The surface this nanobody covers on its target, a PAS domain S-box protein from Deinococcus, is made mostly of helices and loops, with exposed leucines lying among polar and charged side chains.

Target sequence: MPDRETQLFVAMFKKSPIGMALVSPLGRFMSVNDTLCTLLGYPREKLLTLTFQDITHPDDLDADLGLLRQLLEGDIPQYEMRKRYFHADGHEIWAQLNVSMILSDDGSPSFFVSQIQALPTAPG

Starting nanobody: QVQLQESGGGLVQAGGSLRLSCAASGSIGRMHTSGWYRQAPGKEREQVAGILLDIGTEYADSVKGRFTISRDNDTVYLQMNSLKPEDTAVYYCAAKYKSYSRSAFSYEYWGQGTQVTVSS

Predicted structure:
Amino acid sequence: MPDRETQLFVAMFKKSPIGMALVSPLGRFMSVNDTLCTLLGYPREKLLTLTFQDITHPDDLDADLGLLRQLLEGDIPQYEMRKRYFHADGHEIWAQLNVSMILSDDGSPSFFVSQIQALPTAPG
Amino acid sequence: QVQLQESGGGLVQAGGSLRLSCAASGSIGRMHTSGWYRQAPGKEREQVAGILLDIGTEYADSVKGRFTISRDNDTVYLQMNSLKPEDTAVYYCAAKYKSYSRSAFSYEYWGQGTQVTVSS
């Protein structure tokens, strides 16, 4: 039986008004909240089969991967950017992405924590 | 179109090592994700190791500490050390390439497979 604190953290993830995900070192969605599923238009089961690079606009992917490399190499503690995702029906969604990394006990990368908030208008 | 060709498989005694290579050819975009999979007789195919770019890696628990995936340009490698009879399988290379025009936005390609047999 998970303790009360663990139950409360799970509830915070599920109830968040912004999209949240745990993402594997390969970019695969490991866990997603309902807000993210609604934002991107995917059922949970489908989204968990995808990677962020699968659904990132090709013009934004290199910038995202460049920041991810810096995060993985320890050059930066976290990163943020504005980028486009493709919705399941093919239309573009501008979003604010924030990424941090959780390390395993041996200091190696374990997963990324991503926060994804839809933008009301395209930046720039 | 992309063609993936595995090489480096074969017969090896338990405790030995093999290095698998996967060379991509054809008209190729940017490979973002690649990996090695294996399928033993009577079992489902499983991912052994994956790599994002040349930095992010992930391994099956059964091979951690023994296998190392790496990538140099369009060639993906799997260094397999301390091999066990349980590692006997057909090993497949797979890679994902970015596409501009699809909602999922990646294309996945698979090699034909290379046999690895570890004798006791």

Nothing here is measured, as both the structures and the binding outcomes are computed predictions. Residues are numbered sequentially along each chain, without an antibody numbering scheme.

## Variant 1

What consequence does Leu52Gly + Leu53Asn + Ser103Thr have for binding?

Result: Predicted binding is weaker than the starting design's.

In CDR2, binder Leu52 rests against target Leu26 and Leu65, packing that glycine cannot supply. Binder Asn53 adds a hydrogen bond to target Gln53, Thr103 in CDR3 grazes the surface, and the nanobody shifts. The lost packing may outweigh the new bond. The starting design remains the running best.

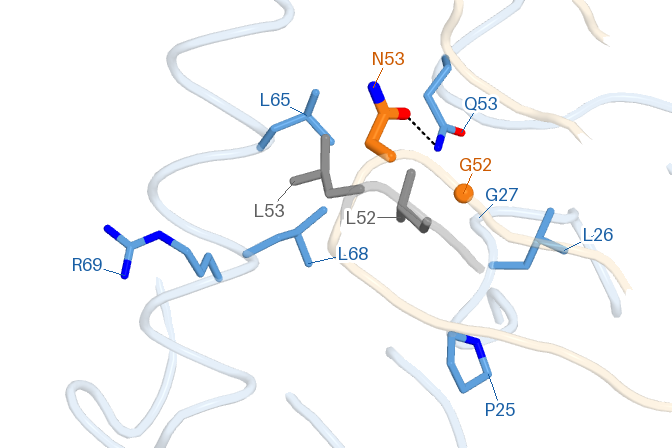
Leu52Gly + Leu53Asn near target Leu26, Gln53 and Leu65, with old side chains gray, new ones orange and target residues blue. The close-ups each come from a single predicted structure, whose polar contacts are dashed; the description keeps to bonds found in a majority of the models.

## Variant 2

Does Leu52Arg + Ile55Leu + Tyr100Ser reduce binding?

Result: Yes, predicted binding falls sharply.

The nanobody cannot be placed reliably, so its new contacts are unknown. Plausibly, arginine brings an unwelcome charge beside target Leu26, while serine removes the ring lying against target Pro58.

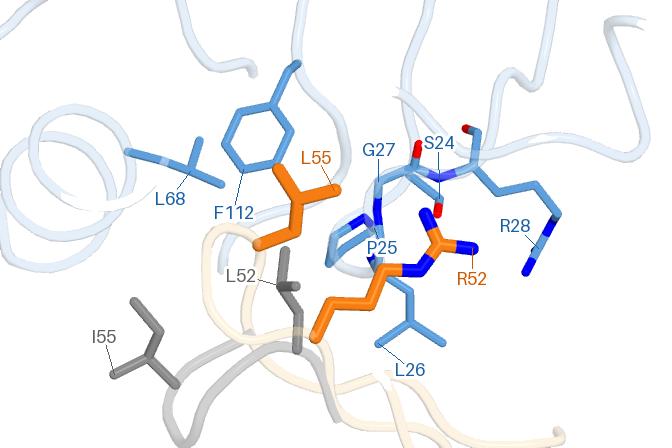
Leu52Arg + Ile55Leu, laid onto the earlier pose, near target Leu26, Arg28 and Leu68.

## Variant 3

How would you characterise the outcome of Leu53Phe + Gly56Ser + Phe105Tyr?

Result: Improved binding is predicted.

Binder Ser56 supplies a hydroxyl that glycine lacks and forms a hydrogen bond to the backbone of target Pro25. Binder Phe53 stays against target Leu65, while binder Tyr105 loses the old ring's contact with target Asp54. The new bond may help, though no change is tested alone. All three carry forward into the running best.

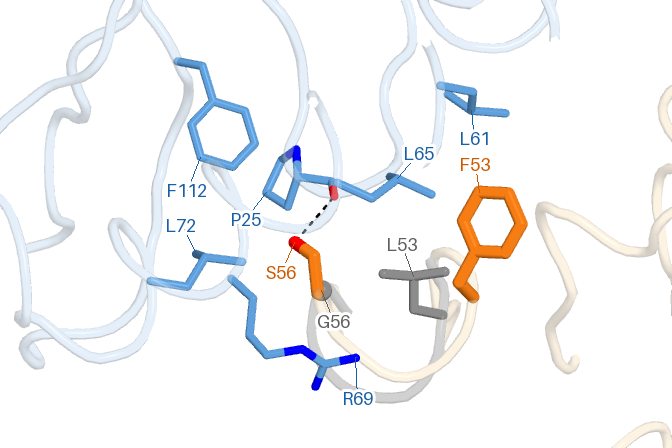
Gly56Ser + Leu53Phe near target Pro25, Leu65 and Leu72.

## Variant 4

What happens when the binder carries His32Ser + Ser103Asn + Ala104Val?

Result: Predicted binding deteriorates greatly.

In CDR1, His32 hydrogen-bonds to target Gln53 and Asp54, but the shorter serine reaches only Gln53. Binder positions 103 and 104 make little contact before or after. Binder Lys98 and Ser106 also lose hydrogen bonds to target Asp54, and the salt bridge regained by binder Lys96 apparently cannot compensate.

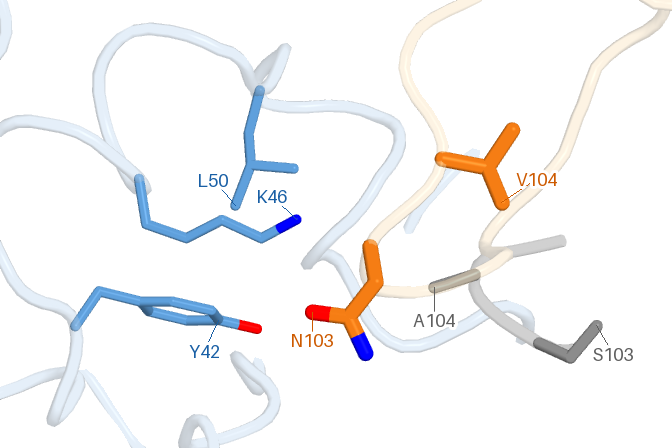
Ala104Val + Ser103Asn near target Tyr42, Lys46 and Leu50, with the old binder laid onto the new pose.

## Variant 5

What is the effect of Arg30Val + Ile55Glu + Lys98Trp, in brief?

Result: Strongly negative, as modelled.

No dependable complex emerges, but each change removes chemistry that is in use. Binder Arg30 pairs with target Asp62, and binder Lys98 hydrogen-bonds to the target backbone. Binder Ile55 lies against target Leu65, Leu68 and Arg69, where the leucines probably suit a carboxylate poorly.

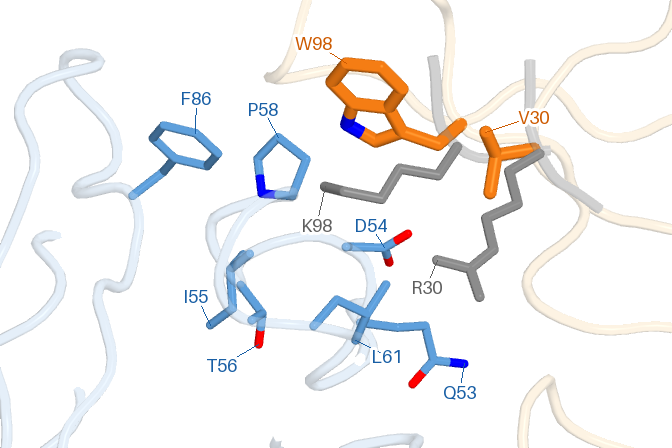
Lys98Trp + Arg30Val, laid onto the earlier pose, near target Gln53, Asp54, Thr56 and Pro58.

## Variant 6

What does Leu52Tyr + Phe53Tyr + Glu58Asp do to binding?

Result: Binding is predicted to become much weaker.

These CDR2 positions cover a largely nonpolar patch including target Pro25, Leu26 and Leu65. Added bulk and hydroxyls may fit badly there, although no reliable structure shows it.

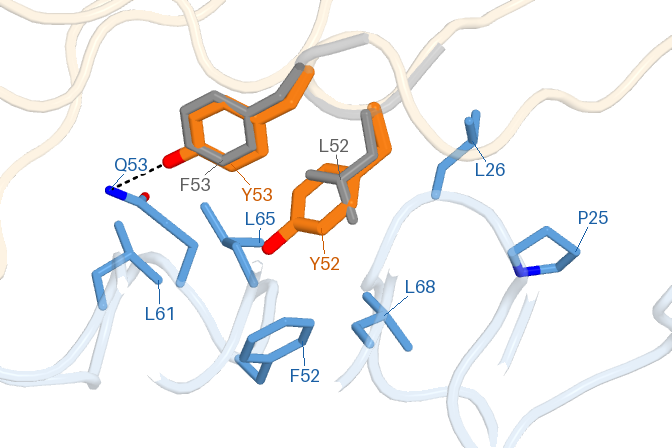
Leu52Tyr + Phe53Tyr near target Leu26, Phe52 and Leu65.

## Variant 7

Does Ile55Phe + Ala104Ser + Ser106Asp reduce binding?

Result: Yes, a large drop is predicted.

The variant's placement is uncertain. Binder Ser106 hydrogen-bonds to target Asp54 in the running best, so aspartate would likely set two negative charges together. Phenylalanine may also crowd the target helix that binder Ile55 rests on.

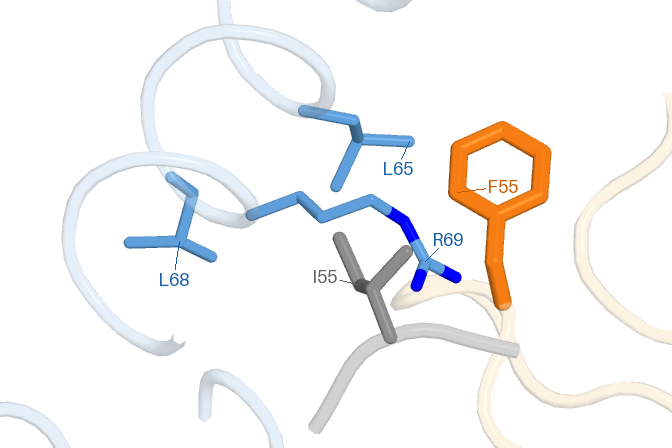
Ile55Phe near target Leu65, Leu68 and Arg69.

## Variant 8

How would you describe binding after Phe53Met + Ser56Asp + Ser103Asp?

Result: Severely impaired, in the prediction.

Binder Met53 keeps contact with target Leu65, and binder Asp103 has no lasting partner. Binder Asp56 sits against target Pro25 and Leu72 but loses serine's backbone hydrogen bond. A charge that cannot donate that bond, in nonpolar surroundings, is a plausible cost.

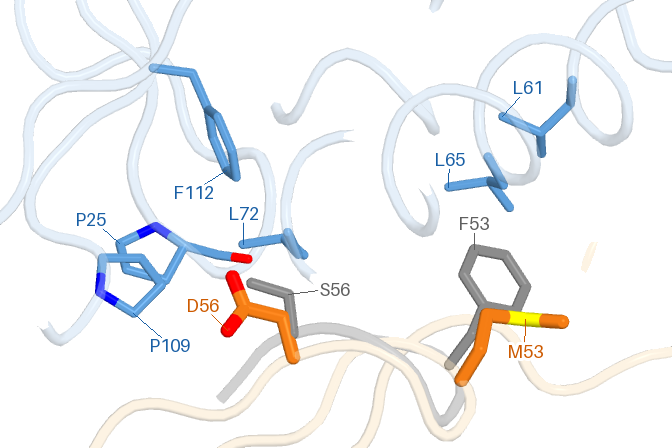
Ser56Asp + Phe53Met near target Pro25, Leu65 and Leu72.

## Variant 9

What happens to binding with Ile51Met + Leu52Arg + Ala104Ile?

Result: It is expected to deteriorate steeply.

Binder Ile51 and Ala104 only skim the surface, whereas binder Leu52 nestles against target Leu26, Phe52 and Gln53. As in variant 2, arginine here accompanies an unresolved complex, suggesting that a long, charged side chain does not fit.

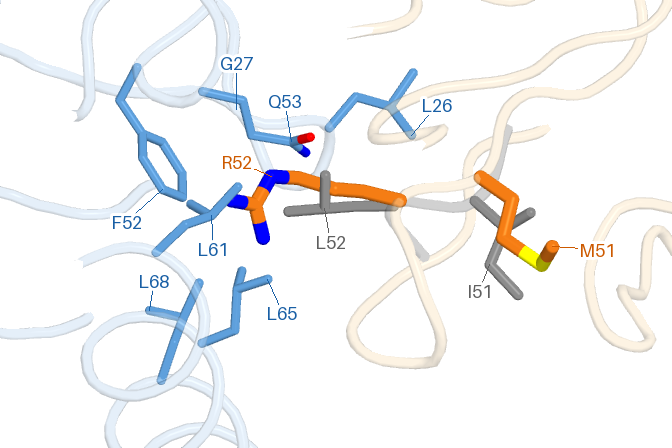
Leu52Arg + Ile51Met near target Leu26, Phe52 and Gln53.

## Variant 10

In short, what is the effect of Leu52Tyr + Asp54Glu + Thr57Ile?

Result: The computed effect is very negative.

No trustworthy arrangement is found. Tyrosine may again be too large for binder position 52, and lengthening binder Asp54 could disturb its salt bridge with target Arg69. Binder Thr57 has little contact to lose.

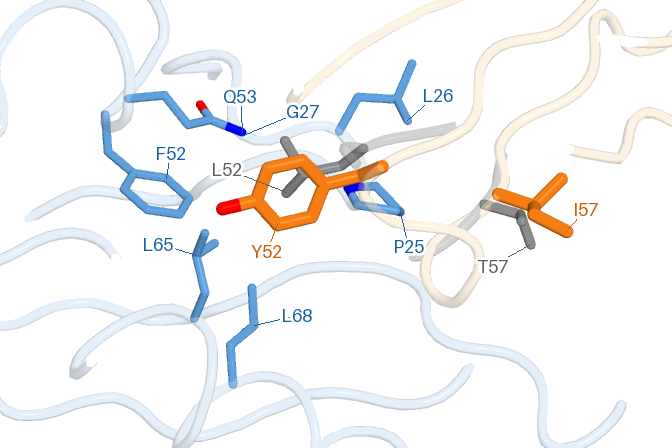
Leu52Tyr + Thr57Ile near target Pro25, Leu26 and Phe52.

## Variant 11

What consequence does Phe53Leu + Ala104Pro + Tyr107Thr have?

Result: Predicted binding becomes stronger.

The nanobody shifts, and its restored Leu53 meets target Arg69 as well as Leu65. Binder Pro104 settles against target Asp54, which alanine only brushes, and may stiffen CDR3. Binder Lys96 regains its salt bridge to that aspartate, and binder Ile55 and Ser56 reach target Leu72. Binder position 107 has no stable contact either way, leaving its role unexplained. This variant becomes the running best.

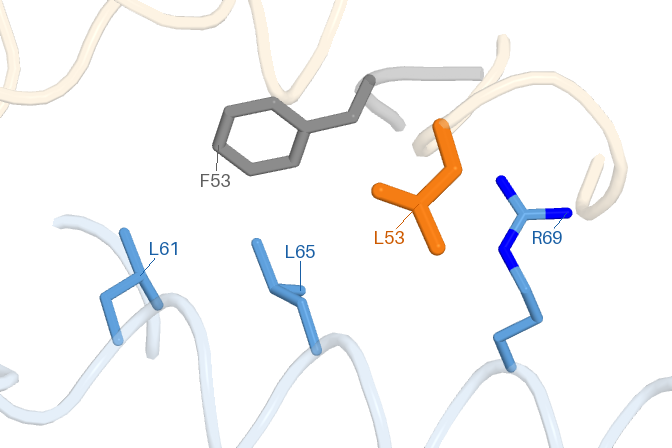
Phe53Leu near target Leu61, Leu65 and Arg69.

## Variant 12

Does Arg30Ile + Leu53Val + Tyr105Asp reduce binding?

Result: Yes, modelled binding drops greatly.

Binder Tyr105 now lies against target Phe86 and shares a backbone hydrogen bond with target Asp54. Aspartate loses both, perhaps through charge repulsion. The shorter binder Val53 keeps target Leu65 but misses Arg69, while binder position 30 stays marginal.

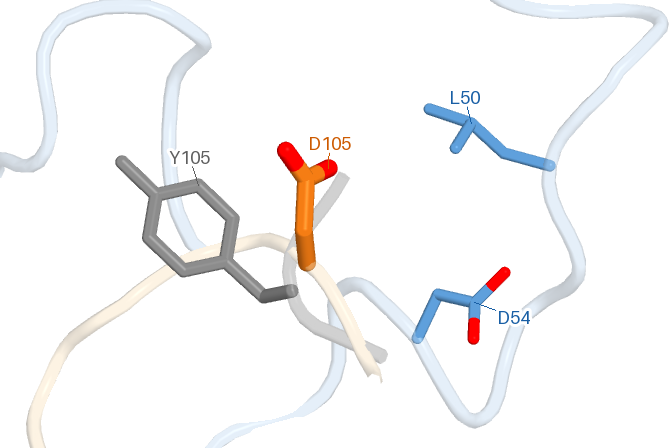
Tyr105Asp near target Leu50 and Asp54, with the old binder laid onto the new pose.

## Variant 13

How would you characterise Gly50Ile + Leu52Asn + Ser56Val?

Result: Greatly impaired binding is predicted.

Without a credible complex, the old contacts are the only guide. Asparagine puts a polar group against target Leu26, isoleucine may crowd the same spot, and valine lacks the hydroxyl to bond with target Pro25.

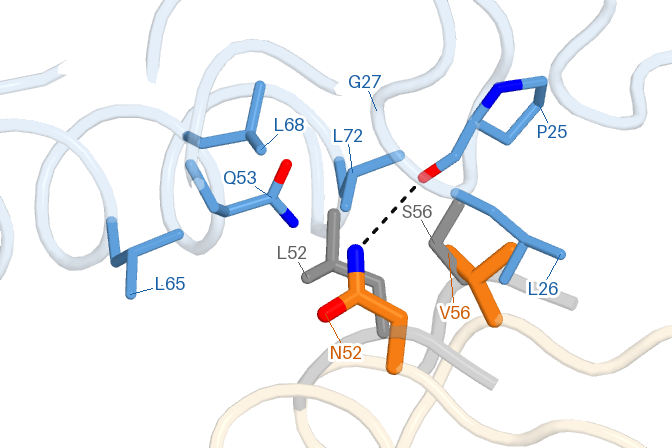
Leu52Asn + Ser56Val near target Pro25, Leu26 and Leu72.

## Variant 14

What happens when the binder carries His32Tyr + Glu58Ile + Lys98Leu?

Result: Computed binding worsens sharply.

Binder Tyr32 gains a hydrogen bond to target Asp54, and binder Ile58 adds contact with target Pro25. However, the nanobody shifts, and leucine gives up the lysine's salt bridge to target Asp62 and hydrogen bond to the backbone of target Pro58. Those losses probably outweigh the gains.

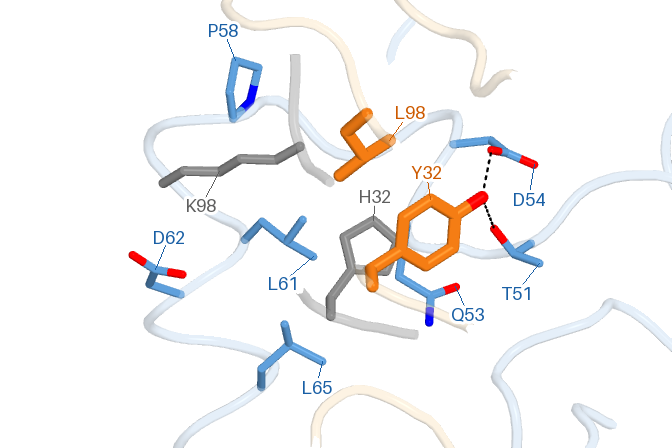
His32Tyr + Lys98Leu near target Gln53, Asp54, Pro58 and Asp62.

## Variant 15

What is the effect of Ser56Asp + Pro104Thr + Ser106Arg, briefly?

Result: Strongly negative, by prediction.

Binder Asp56 again loses the bond to target Pro25. Binder Thr104 and Arg106 both let go of target Asp54, and Tyr105 between them loses its contacts too. Arginine's charge suits an aspartate, but it may be too long for the space serine occupies.

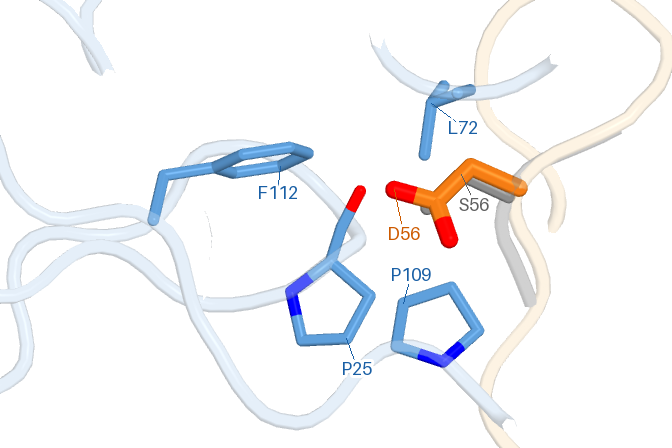
Ser56Asp near target Pro25, Leu72 and Phe112.

## Variant 16

What does Arg30Leu + Asp54Leu + Lys98Val mean for binding?

Result: Binding is predicted to be far weaker.

Two salt bridges disappear, from binder Asp54 to target Arg69 and from binder Lys98 to target Asp62. Binder Val98 still touches target Pro58 but loses the hydrogen bond, and binder position 30 remains peripheral. Nonpolar side chains seem poor substitutes for these charge pairs.

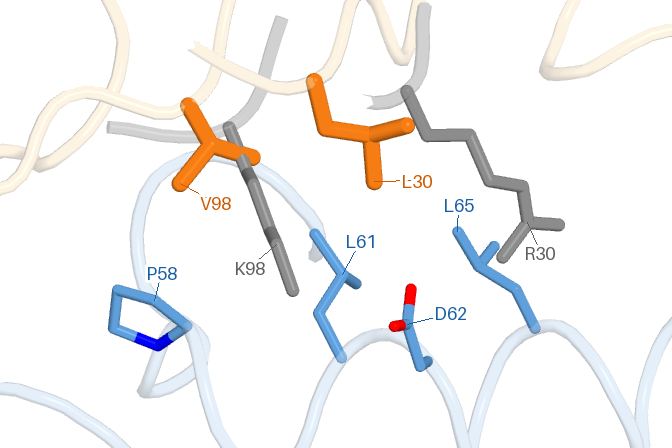
Lys98Val + Arg30Leu near target Pro58, Leu61 and Asp62.

## What this target wants

The overall best is variant 11, which carries Gly56Ser + Ala104Pro + Phe105Tyr + Tyr107Thr relative to the start and is predicted to bind far better.

Final sequence: QVQLQESGGGLVQAGGSLRLSCAASGSIGRMHTSGWYRQAPGKEREQVAGILLDISTEYADSVKGRFTISRDNDTVYLQMNSLKPEDTAVYYCAAKYKSYSRSPYSTEYWGQGTQVTVSS

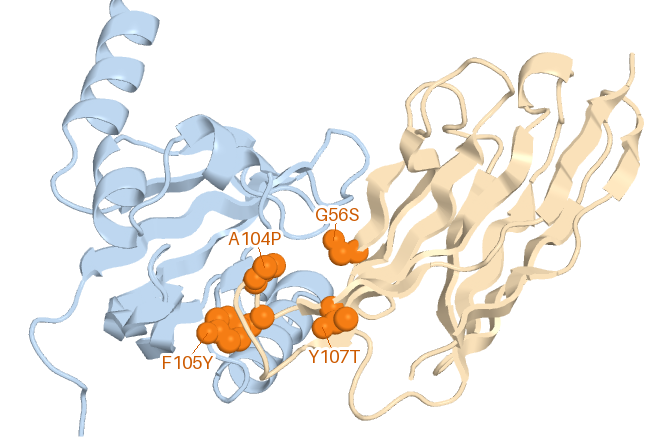
The whole final complex, with the target pale blue, the binder pale orange and side chains that differ from the start as orange spheres.

Because the changes come in groups, preferences at single positions are inferences. In the binder's CDR2, the predictions favor medium-sized nonpolar side chains, Leu52, Leu53 and Ile55, over target Leu26, Leu65 and Leu72, with phenylalanine also tolerated at 53. Beside them, they favor a small hydrogen-bond donor at 56 for the backbone of target Pro25, and aspartate at 54 facing target Arg69.

In CDR3, they favor lysines at 96 and 98 to meet target Asp54 and Asp62, and tyrosines at 100 and 105 against target Pro58 and Phe86. The binder's compact Pro104 and Ser106 fit around target Asp54, while His32 in CDR1 covers target Gln53.

The predictions disfavor glycine, bulky or polar residues at binder position 52, negative charge at 55, 56, 105 or 106, and trading the charge at 54 or 98 for a nonpolar side chain.